In the computed starting complex, the antibody binder covered a mostly helical surface of the target, bordered by loops and a strand, where greasy and aromatic side chains sat beside polar ones and an exposed lysine. The target was a RelE/ParE family toxin of a type II toxin-antitoxin system from an unclassified Aquirufa, and the sequence used may be one domain of it. Structures and shifts in binding alike were computed, and no measurement has confirmed them.

Target sequence: MTCYKIHSAPLVYAELNGSVLWYNRQAAQLGGHFLKQISNSIGLISQFPHVTYIRYSPQIRCCIISHFPYMIHYQVDEGKQAIYIIAILHMRRKGSER

Starting binder, heavy chain variable domain (HC) and light chain variable domain (LC): VH: QVQLVQSGAEVKKPGSSVKVSCKASGGSLRDDYISWVRQAPGQGLEWMGWILVSYGATNYAQKFQGRVIITADESSNTAYMELNSLKSEDTAVYYCAKIEWLVDTGSGYDYIGALDIWGQGTMVTVSS VL: DIVLTQTPLSLPVSLGDQASISCRSSQSVEPDFFGIYLHWYLQKPGQSPKLLIYKVSNRLSGVPDRFSGSGSGTDFTLKISRVEAEDLGVYFCSQKENFKSITFGAGTKLELK

The predicted pose of the binder on its target:
Amino acid sequence: MTCYKIHSAPLVYAELNGSVLWYNRQAAQLGGHFLKQISNSIGLISQFPHVTYIRYSPQIRCCIISHFPYMIHYQVDEGKQAIYIIAILHMRRKGSER
Amino acid sequence: QVQLVQSGAEVKKPGSSVKVSCKASGGSLRDDYISWVRQAPGQGLEWMGWILVSYGATNYAQKFQGRVIITADESSNTAYMELNSLKSEDTAVYYCAKIEWLVDTGSGYDYIGALDIWGQGTMVTVSS
Amino acid sequence: DIVLTQTPLSLPVSLGDQASISCRSSQSVEPDFFGIYLHWYLQKPGQSPKLLIYKVSNRLSGVPDRFSGSGSGTDFTLKISRVEAEDLGVYFCSQKENFKSITFGAGTKLELK
Repeated sequence: MTCYKIHSAPLVYAELNGSVLWYNRQAAQLGGHFLKQISNSIGLISQFPHVTYIRYSPQIRCCIISHFPYMIHYQVDEGKQAIYIIAILHMRRKGSER
Repeated sequence: QVQLVQSGAEVKKPGSSVKVSCKASGGSLRDDYISWVRQAPGQGLEWMGWILVSYGATNYAQKFQGRVIITADESSNTAYMELNSLKSEDTAVYYCAKIEWLVDTGSGYDYIGALDIWGQGTMVTVSS
Repeated sequence: DIVLTQTPLSLPVSLGDQASISCRSSQSVEPDFFGIYLHWYLQKPGQSPKLLIYKVSNRLSGVPDRFSGSGSGTDFTLKISRVEAEDLGVYFCSQKENFKSITFGAGTKLELK
């Protein structure tokens, strides 16, 4: 099985740590469960980089995180068999309604 | 507080197959990577492969590709490792183990990414 | 695959000695998303391996401060400042190559002279 190499900027990791800390303040061990789902999703896209849809431009894909309202935003470089994680962001809700 | 309990010791003949089970208690395996690691008597540790239980996604060490099958049954909270075409060189203790993801550092959390929780091991003896 | 070479394979000591165990990788172990997955385990006779040091230098809770890990690139070291009887056993280094594979060194047996 081919696994694509995962790259990201230190800022992405730092922002993830902030979210982990926030979740752990909401309930004990919740930050750990969040981080576990992030790691599992990164593993999945490493093995199946095209399982997700393109969201913002021809190159940016989004992977929805199980059990948490977050997405991993990433790009795939087929030539290098590499994945570049751009951001791990909370899903935005439209302001009104529903 | 997850614990991994493995099936009992087995004696097998060359050419047969063995299937070792690894049942979790104290937590679900659903979102876990479960690895299988073996250790021949007096020898070192040898990683065989892993499964991400929720997706059934597997990856195997090259040495075992084609002979090992790792599966999981989420409803029984149990992972399995099957090794086919057994040889005397396959005599070993077989461990299941899972990756631990989080340790509290006092100022936040750190990501371990190591095999921290191990089963008790299952001795498989291959002899005529 | 990355190969981990441990030296020495056997390390006879007296209690109270310093001990130093080397783990050399065949390729540079580069930081991944969550850091450098180079870990150290201790296995006592009849027991499953137990994690001591994760990600090069981080001691797990309950691991005495006489254990320290260091290194980068291809060269990693575990040191024990004053060996105690409960430290005897076989030490393994390991590395995790992203989500692809795990490999182990052959082990170093820490034993009494």

Binder residues carry the prefix HC or LC and are numbered sequentially along each chain; residues without a prefix belong to the target. In the starting complex, HC D32 formed a salt bridge with K36, and its neighbor HC D31 hydrogen-bonded to Q37. HC Y33 and HC L52 packed against N40, while HC Y55 reached L44 and S66. From CDR-H3, HC L102 lay on G32, HC Y109 packed against V20 and N24, and HC Y111 packed against L35 and S39. LC F33 and LC F34 covered a greasy patch that included Y13 and I42, and LC N98, LC F99 and LC K100 completed the light chain's edge. Each mutant below was built on the parent sequence, meaning the best design up to that point.

The first mutant carried HC D32→E in CDR-H1, HC S54→K in CDR-H2 and HC L102→W in CDR-H3, and these made it bind the target better, according to the prediction. E32 kept the salt bridge with K36. K54 hydrogen-bonded to Q37 and S66, where S54 had made no steady contact. W102 packed on L35 and hydrogen-bonded to S39 and to the backbone of L35, whereas L102 had only packed on G32. The larger, more polar side chains probably helped, but the binder also shifted on the target and the three effects were not separated. This mutant became the parent sequence.

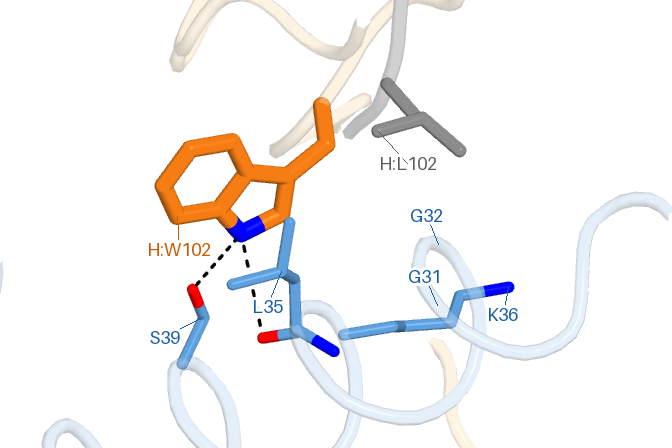
HC L102→W near target residues G31, G32, L35, K36 and S39, with the old side chain in gray, the new one in orange and the target in blue. These views use one predicted model apiece and draw its polar contacts as dashes; only those that persist from model to model count as bonds in the text.

With HC D31→N in CDR-H1 and HC L52→F in CDR-H2, this binder was predicted to grip the target far worse. D31 had hydrogen-bonded to Q37 and, through its own backbone, to N40; L52 had packed against N40. The mutant complex could not be placed reliably, so it offered no new contacts to read. Loss of the aspartate's charge or the greater bulk of phenylalanine may have been at fault, and the pair did not show which. The parent sequence was retained.

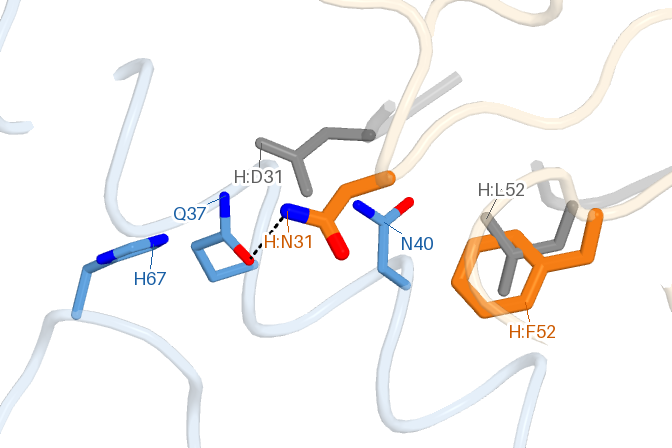
HC D31→N and HC L52→F near target residues Q37, N40 and H67.

HC W102→L in CDR-H3, paired with LC N98→D in CDR-L3, probably left the binder binding the target less tightly, as modelled. L102 packed on G32 and L35 but lost the tryptophan's hydrogen bonds to S39 and the L35 backbone. D98 gained a salt bridge with K5, a residue N98 had only grazed. HC Y109 also lost its hydrogen bond to the G32 backbone. The new charge pair apparently did not make up for the lost contacts, though the two substitutions were not tested apart. The parent sequence stayed as it was.

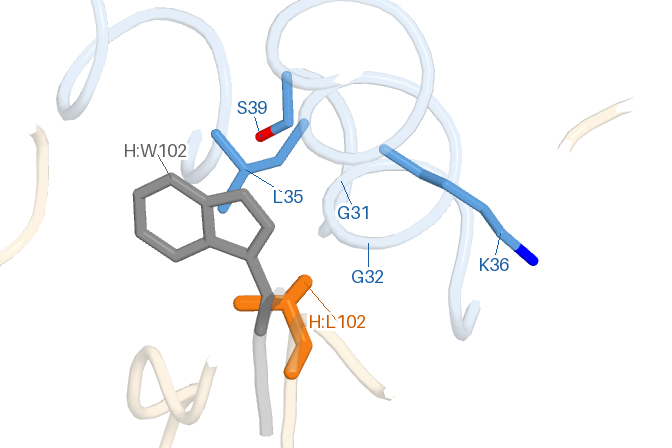
HC W102→L near target residues G31, G32, L35, K36 and S39.

Under HC T58→A in CDR-H2 and LC P31→E in CDR-L1, binding to the target was predicted to be better. Position 58 held its hydrogen bond to Q47, which came from the binder's backbone and so did not need the threonine side chain. Neither P31 nor E31 made a steady contact. LC F99 gained packing on S39, but the contacts did not settle why the pair did better. Both substitutions were carried into the new parent sequence.

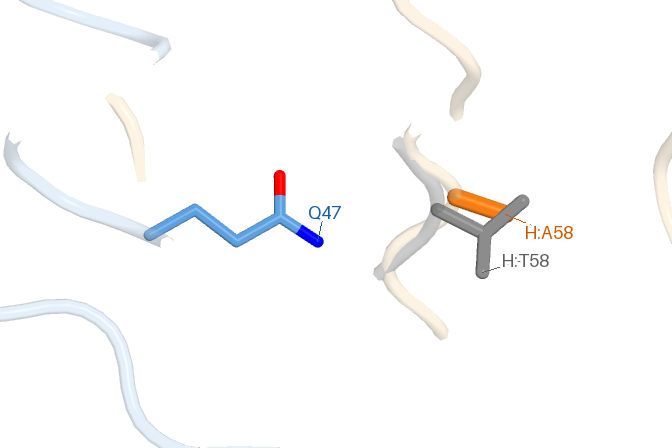
HC T58→A near target residue Q47.

HC N59→V in CDR-H2 and LC F33→I in CDR-L1 together weakened binding to the target severely, by prediction. N59 had made only slight contact with M1, C3 and Q47, while F33 had packed on P10 and Y13. No trustworthy placement of the mutant emerged. Isoleucine is greasy but not aromatic, which may have suited the Y13 patch less well; the effect of valine could not be separated from it. The parent sequence was unchanged.

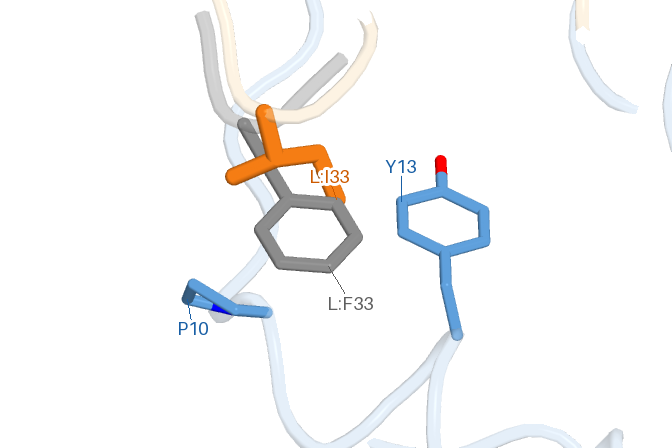
LC F33→I near target residues P10 and Y13.

Versus the parent sequence, the mutant with HC Y33→Q, HC W102→L and LC F34→L was predicted to bind far worse. Y33 had packed on N40, W102 on L35 with its hydrogen bonds to S39 and the L35 backbone, and F34 on Y13. Three aromatic side chains were thus removed at once, a plausible reason for the large loss, but their shares remained unknown because the new complex was not modelled with confidence. The parent sequence was kept.

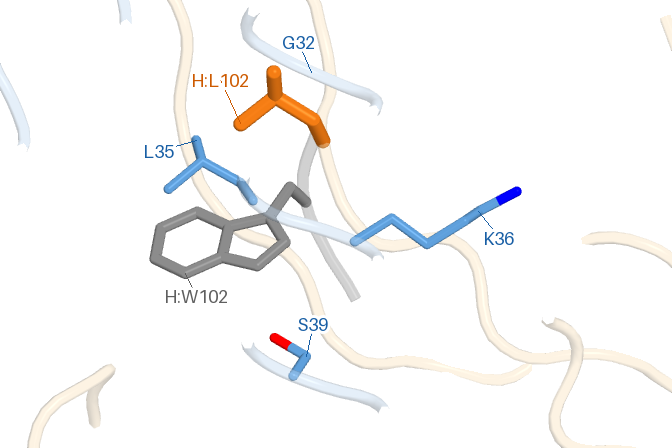
HC W102→L, laid onto the parent sequence's pose, near target residues G32, L35, K36 and S39.

HC Y109→F in CDR-H3, tested alone, made the binder bind the target far worse, according to the computation. F109 preserved the packing on V20, G31, G32 and L35. What disappeared was the tyrosine side chain's hydrogen bond to the backbone of G32. Phenylalanine differs from tyrosine only in lacking the hydroxyl group, so the loss was most simply attributed to that group. The substitution was not carried forward.

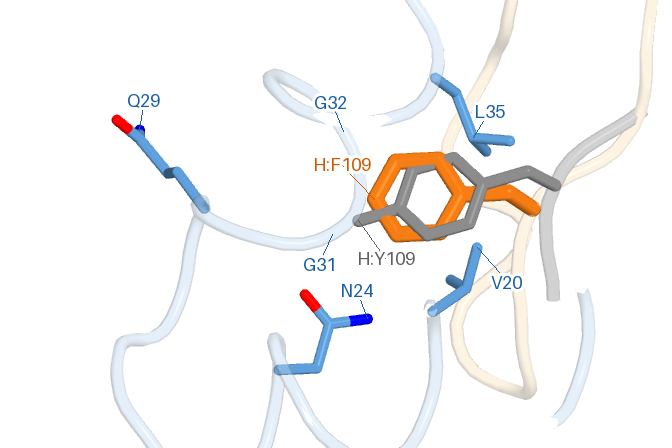
HC Y109→F near target residues V20, N24, Q29, G31, G32 and L35.

With HC Y33→R in CDR-H1, this binder was predicted to grip the target worse. R33 exchanged the tyrosine's packing on N40 for a hydrogen bond to Q47. Nearby, the backbone hydrogen bond from HC A58 to Q47 was lost, and LC F99 moved its packing from S39 to S46. The long, charged arginine seemed a poor substitute for an aromatic ring here. The parent sequence remained in place.

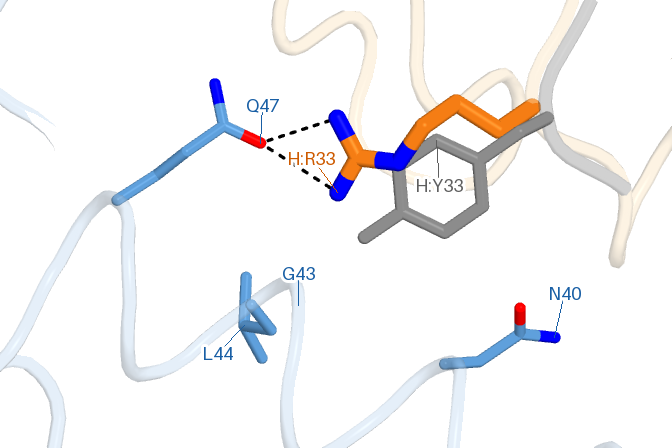
HC Y33→R near target residues N40, G43, L44 and Q47.

HC Y33→F in CDR-H1 and HC Y55→R in CDR-H2 probably left the binder binding the target much less tightly, as predicted. Y33 had packed on N40 and Y55 on L44; neither new side chain could be located with confidence. Arginine put a charge where an aromatic ring had met a greasy leucine, which may have hurt, but the removal of Y33's hydroxyl came with it. The parent sequence did not change.

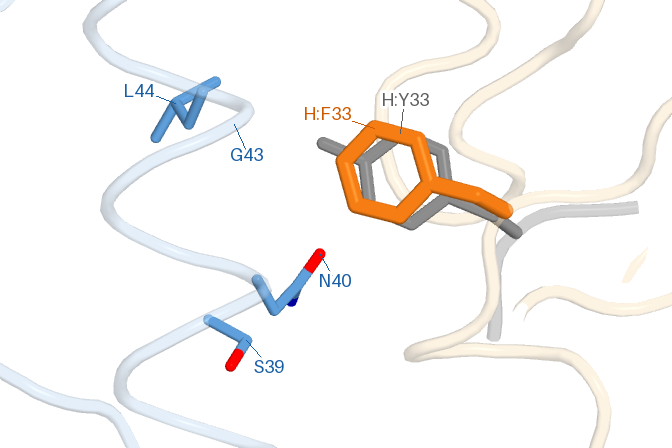
HC Y33→F near target residues S39, N40, G43 and L44.

Under HC A58→T in CDR-H2 and HC W102→L in CDR-H3, binding to the target was predicted to be far worse. A58 had supplied its backbone hydrogen bond to Q47, and W102 its packing on L35 and its hydrogen bonds to S39 and the L35 backbone. The model gave no dependable view of the replacements. Leucine's inability to form side-chain hydrogen bonds was a likely contributor, although threonine's part was not isolated. The parent sequence carried on.

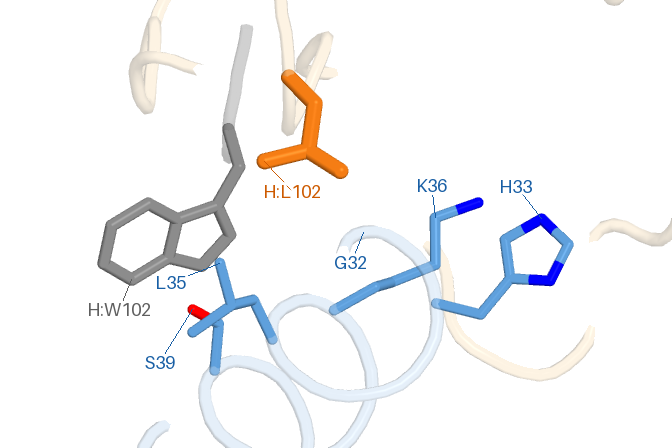
HC W102→L, laid onto the parent sequence's pose, near target residues G32, H33, L35, K36 and S39.

HC Y109→N, another single substitution in CDR-H3, was predicted to weaken binding to the target greatly. Y109 had packed on V20, G31, G32 and L35 and hydrogen-bonded to the G32 backbone. Asparagine is polar but much smaller and not aromatic, so it probably could not replace that packing; the uncertain placement left its actual contacts unknown. The parent sequence still held.

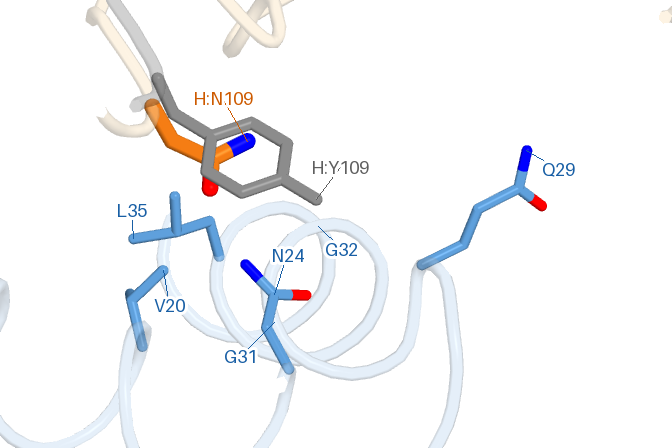
HC Y109→N near target residues V20, N24, Q29, G31, G32 and L35.

Versus the parent sequence, the mutant with HC Y55→W, HC N59→A and HC Y109→N was predicted to bind far worse. Y55 had packed on L44, N59 had brushed M1, C3 and Q47, and Y109 had made its broad contact around G32. Y109→N had already given a large loss alone, so it probably accounted for much of this one. The other two substitutions could not be judged, and the parent sequence was kept.

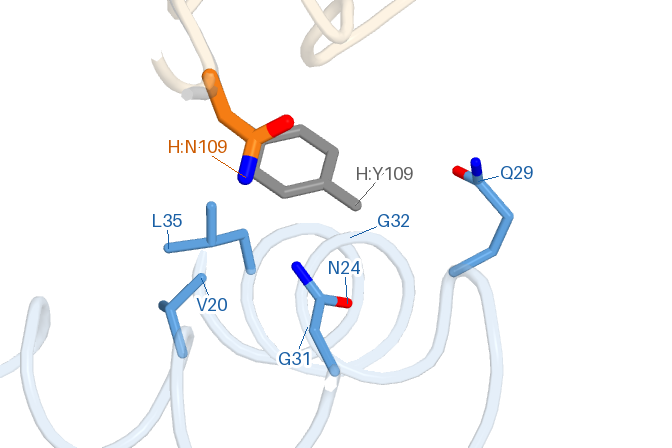
HC Y109→N, laid onto the parent sequence's pose, near target residues V20, N24, Q29, G31, G32 and L35.

The mutant with HC Y55→K, HC W102→L and HC Y109→F was likewise modelled, and these substitutions made it bind the target far worse, by prediction. They altered the residues that had met L44, L35 with S39, and the G32 region, respectively. Y109→F alone had been enough for a large loss, which left the added effects of K55 and L102 unresolved. None of the three was carried forward.

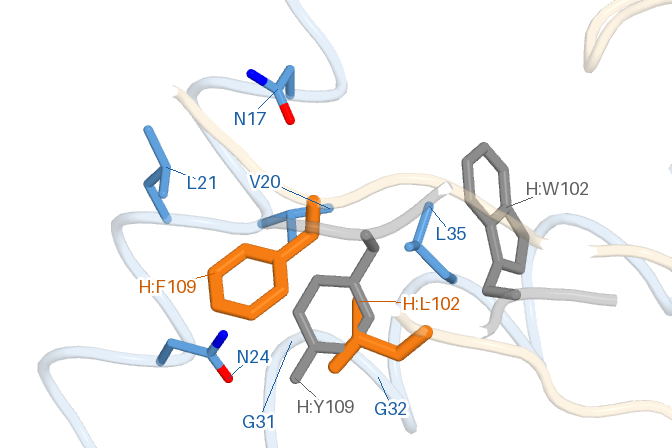
HC Y109→F and HC W102→L near target residues N17, V20, L21, N24, G31, G32 and L35.

With HC K54→Q in CDR-H2, this binder was predicted to grip the target better. K54 had hydrogen-bonded to S66; Q54 hydrogen-bonded to N40 instead. Glutamine is shorter and uncharged yet still polar, which may have suited this polar part of the target, although trading one hydrogen bond for another did not by itself explain the gain. Q54 entered the parent sequence.

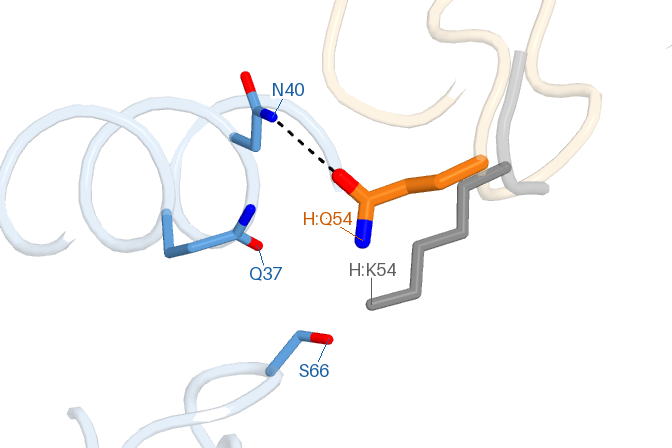
HC K54→Q near target residues Q37, N40 and S66.

HC G113→S in CDR-H3 and LC Y37→Q in CDR-L1 probably left the binder binding the target less tightly, as computed. Neither position touched the target steadily before or after. Elsewhere, however, HC W102 lost its hydrogen bonds to S39 and the L35 backbone, and HC Y109 lost its bond to the G32 backbone. The harm therefore looked indirect, and the pair did not reveal its source. The parent sequence was left alone.

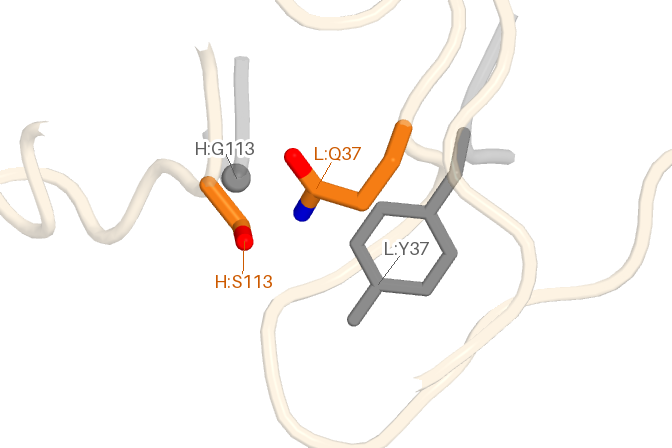
HC G113→S and LC Y37→Q, with no target residue close enough to be drawn.

Under HC I99→D, HC V103→L and HC G113→S, all in CDR-H3, binding to the target was predicted to be far worse. None of the three positions made a steady contact in either version. The only recorded change was the loss of LC N98's packing on I6, too little to explain so large a drop. Replacing greasy I99 with a charged residue may have disturbed the binder itself, but this was not isolated. The parent sequence stood.

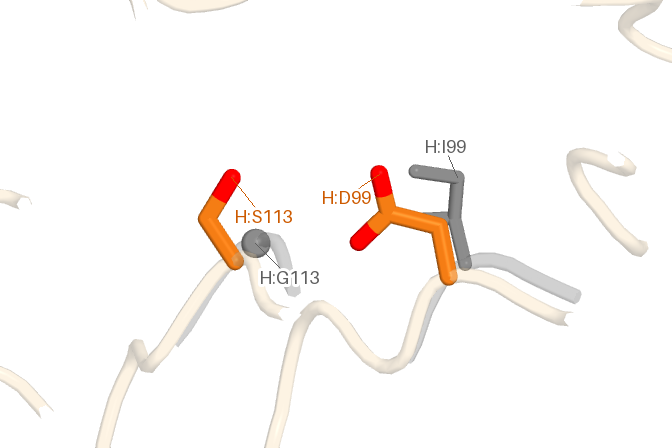
HC I99→D and HC G113→S, with no target residue close enough to be drawn.

HC V103→L in CDR-H3, tested alone, was predicted to strengthen binding to the target. Neither valine nor leucine touched the target steadily, but the neighboring HC W102 gained packing on Y13. The slightly larger greasy side chain may have favored that contact indirectly. The result also suggested that the previous mutant's loss came from D99, S113 or their combination with L103. L103 became part of the parent sequence.

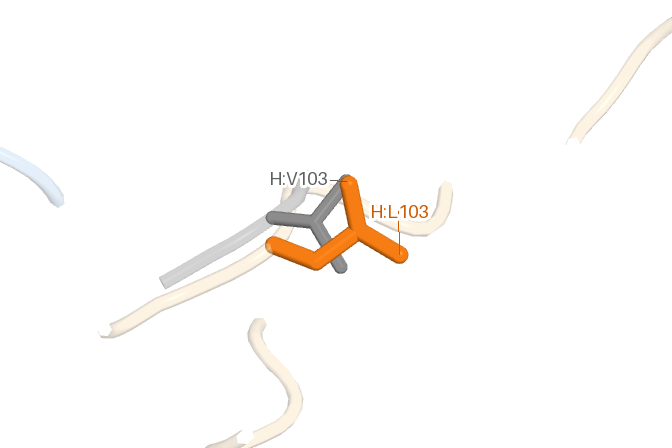
HC V103→L, with no target residue close enough to be drawn.

Versus the parent sequence, the mutant with HC E32→V, HC Y109→F and LC F99→W was predicted to bind far worse. V32 lost the salt bridge with K36, as an uncharged side chain must. F109 still packed on V20, G32 and L35 but lost the hydrogen bonds to N24 and the G32 backbone. W99 kept the contacts of F99 with I6, I42 and G43. The known cost of Y109→F probably contributed heavily, while the shares of V32 and W99 stayed open. The parent sequence was not replaced.

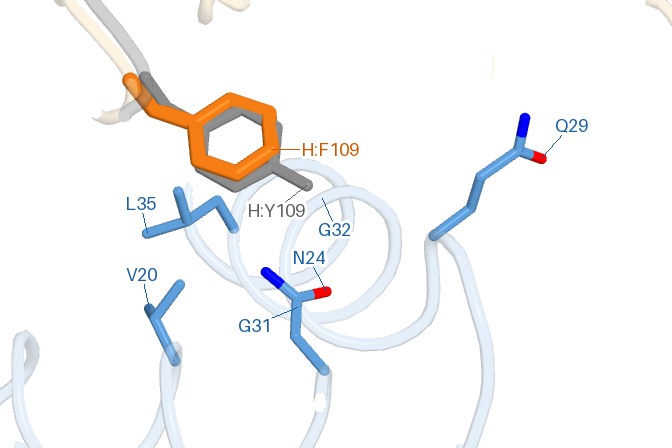
HC Y109→F near target residues V20, N24, Q29, G31, G32 and L35.

The best design overall was thus the mutant that had gained HC V103→L. Relative to the starting binder it carried HC D32→E, S54→Q, T58→A, L102→W and V103→L, together with LC P31→E, and it was predicted to bind far better.

Final binder, HC and LC: VH: QVQLVQSGAEVKKPGSSVKVSCKASGGSLRDEYISWVRQAPGQGLEWMGWILVQYGAANYAQKFQGRVIITADESSNTAYMELNSLKSEDTAVYYCAKIEWWLDTGSGYDYIGALDIWGQGTMVTVSS VL: DIVLTQTPLSLPVSLGDQASISCRSSQSVEEDFFGIYLHWYLQKPGQSPKLLIYKVSNRLSGVPDRFSGSGSGTDFTLKISRVEAEDLGVYFCSQKENFKSITFGAGTKLELK

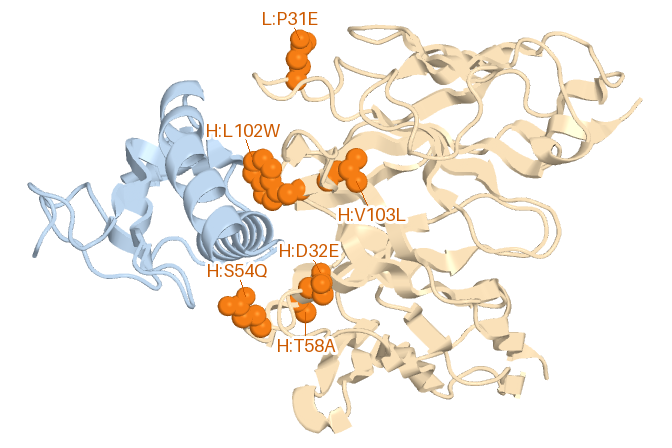
The whole final complex, with the target in pale blue, the binder in pale orange and the side chains that differ from the start as orange spheres.

For this target, the predictions most clearly favored tyrosine at HC 109, which combined an aromatic face for V20, G31, G32 and L35 with a hydroxyl able to hydrogen-bond; phenylalanine and asparagine each failed badly alone. They also favored tyrosine at HC 33 over arginine, while glutamine and phenylalanine there were tried only in losing combinations. Tryptophan at HC 102 fitted L35 and S39, and every return to leucine accompanied a loss, though always with other substitutions. Near K36, an acid at HC 32 preserved the salt bridge, and at HC 54 an uncharged polar glutamine was preferred to lysine.

Support positions mattered too. Leucine at HC 103 was favored without touching the target, whereas changes at HC 99 and HC 113 appeared only in losing combinations and were best treated with caution. Alanine sufficed at HC 58, where the backbone made the contact. On the light chain, phenylalanine at LC 33 and LC 34 suited the patch around Y13, although their replacements were never tested alone. The predictions therefore advised keeping the aromatic residues that met the helices, matching K36 with an acid, and avoiding substitutions that gave up side-chain hydrogen bonds around G32, L35 and S39.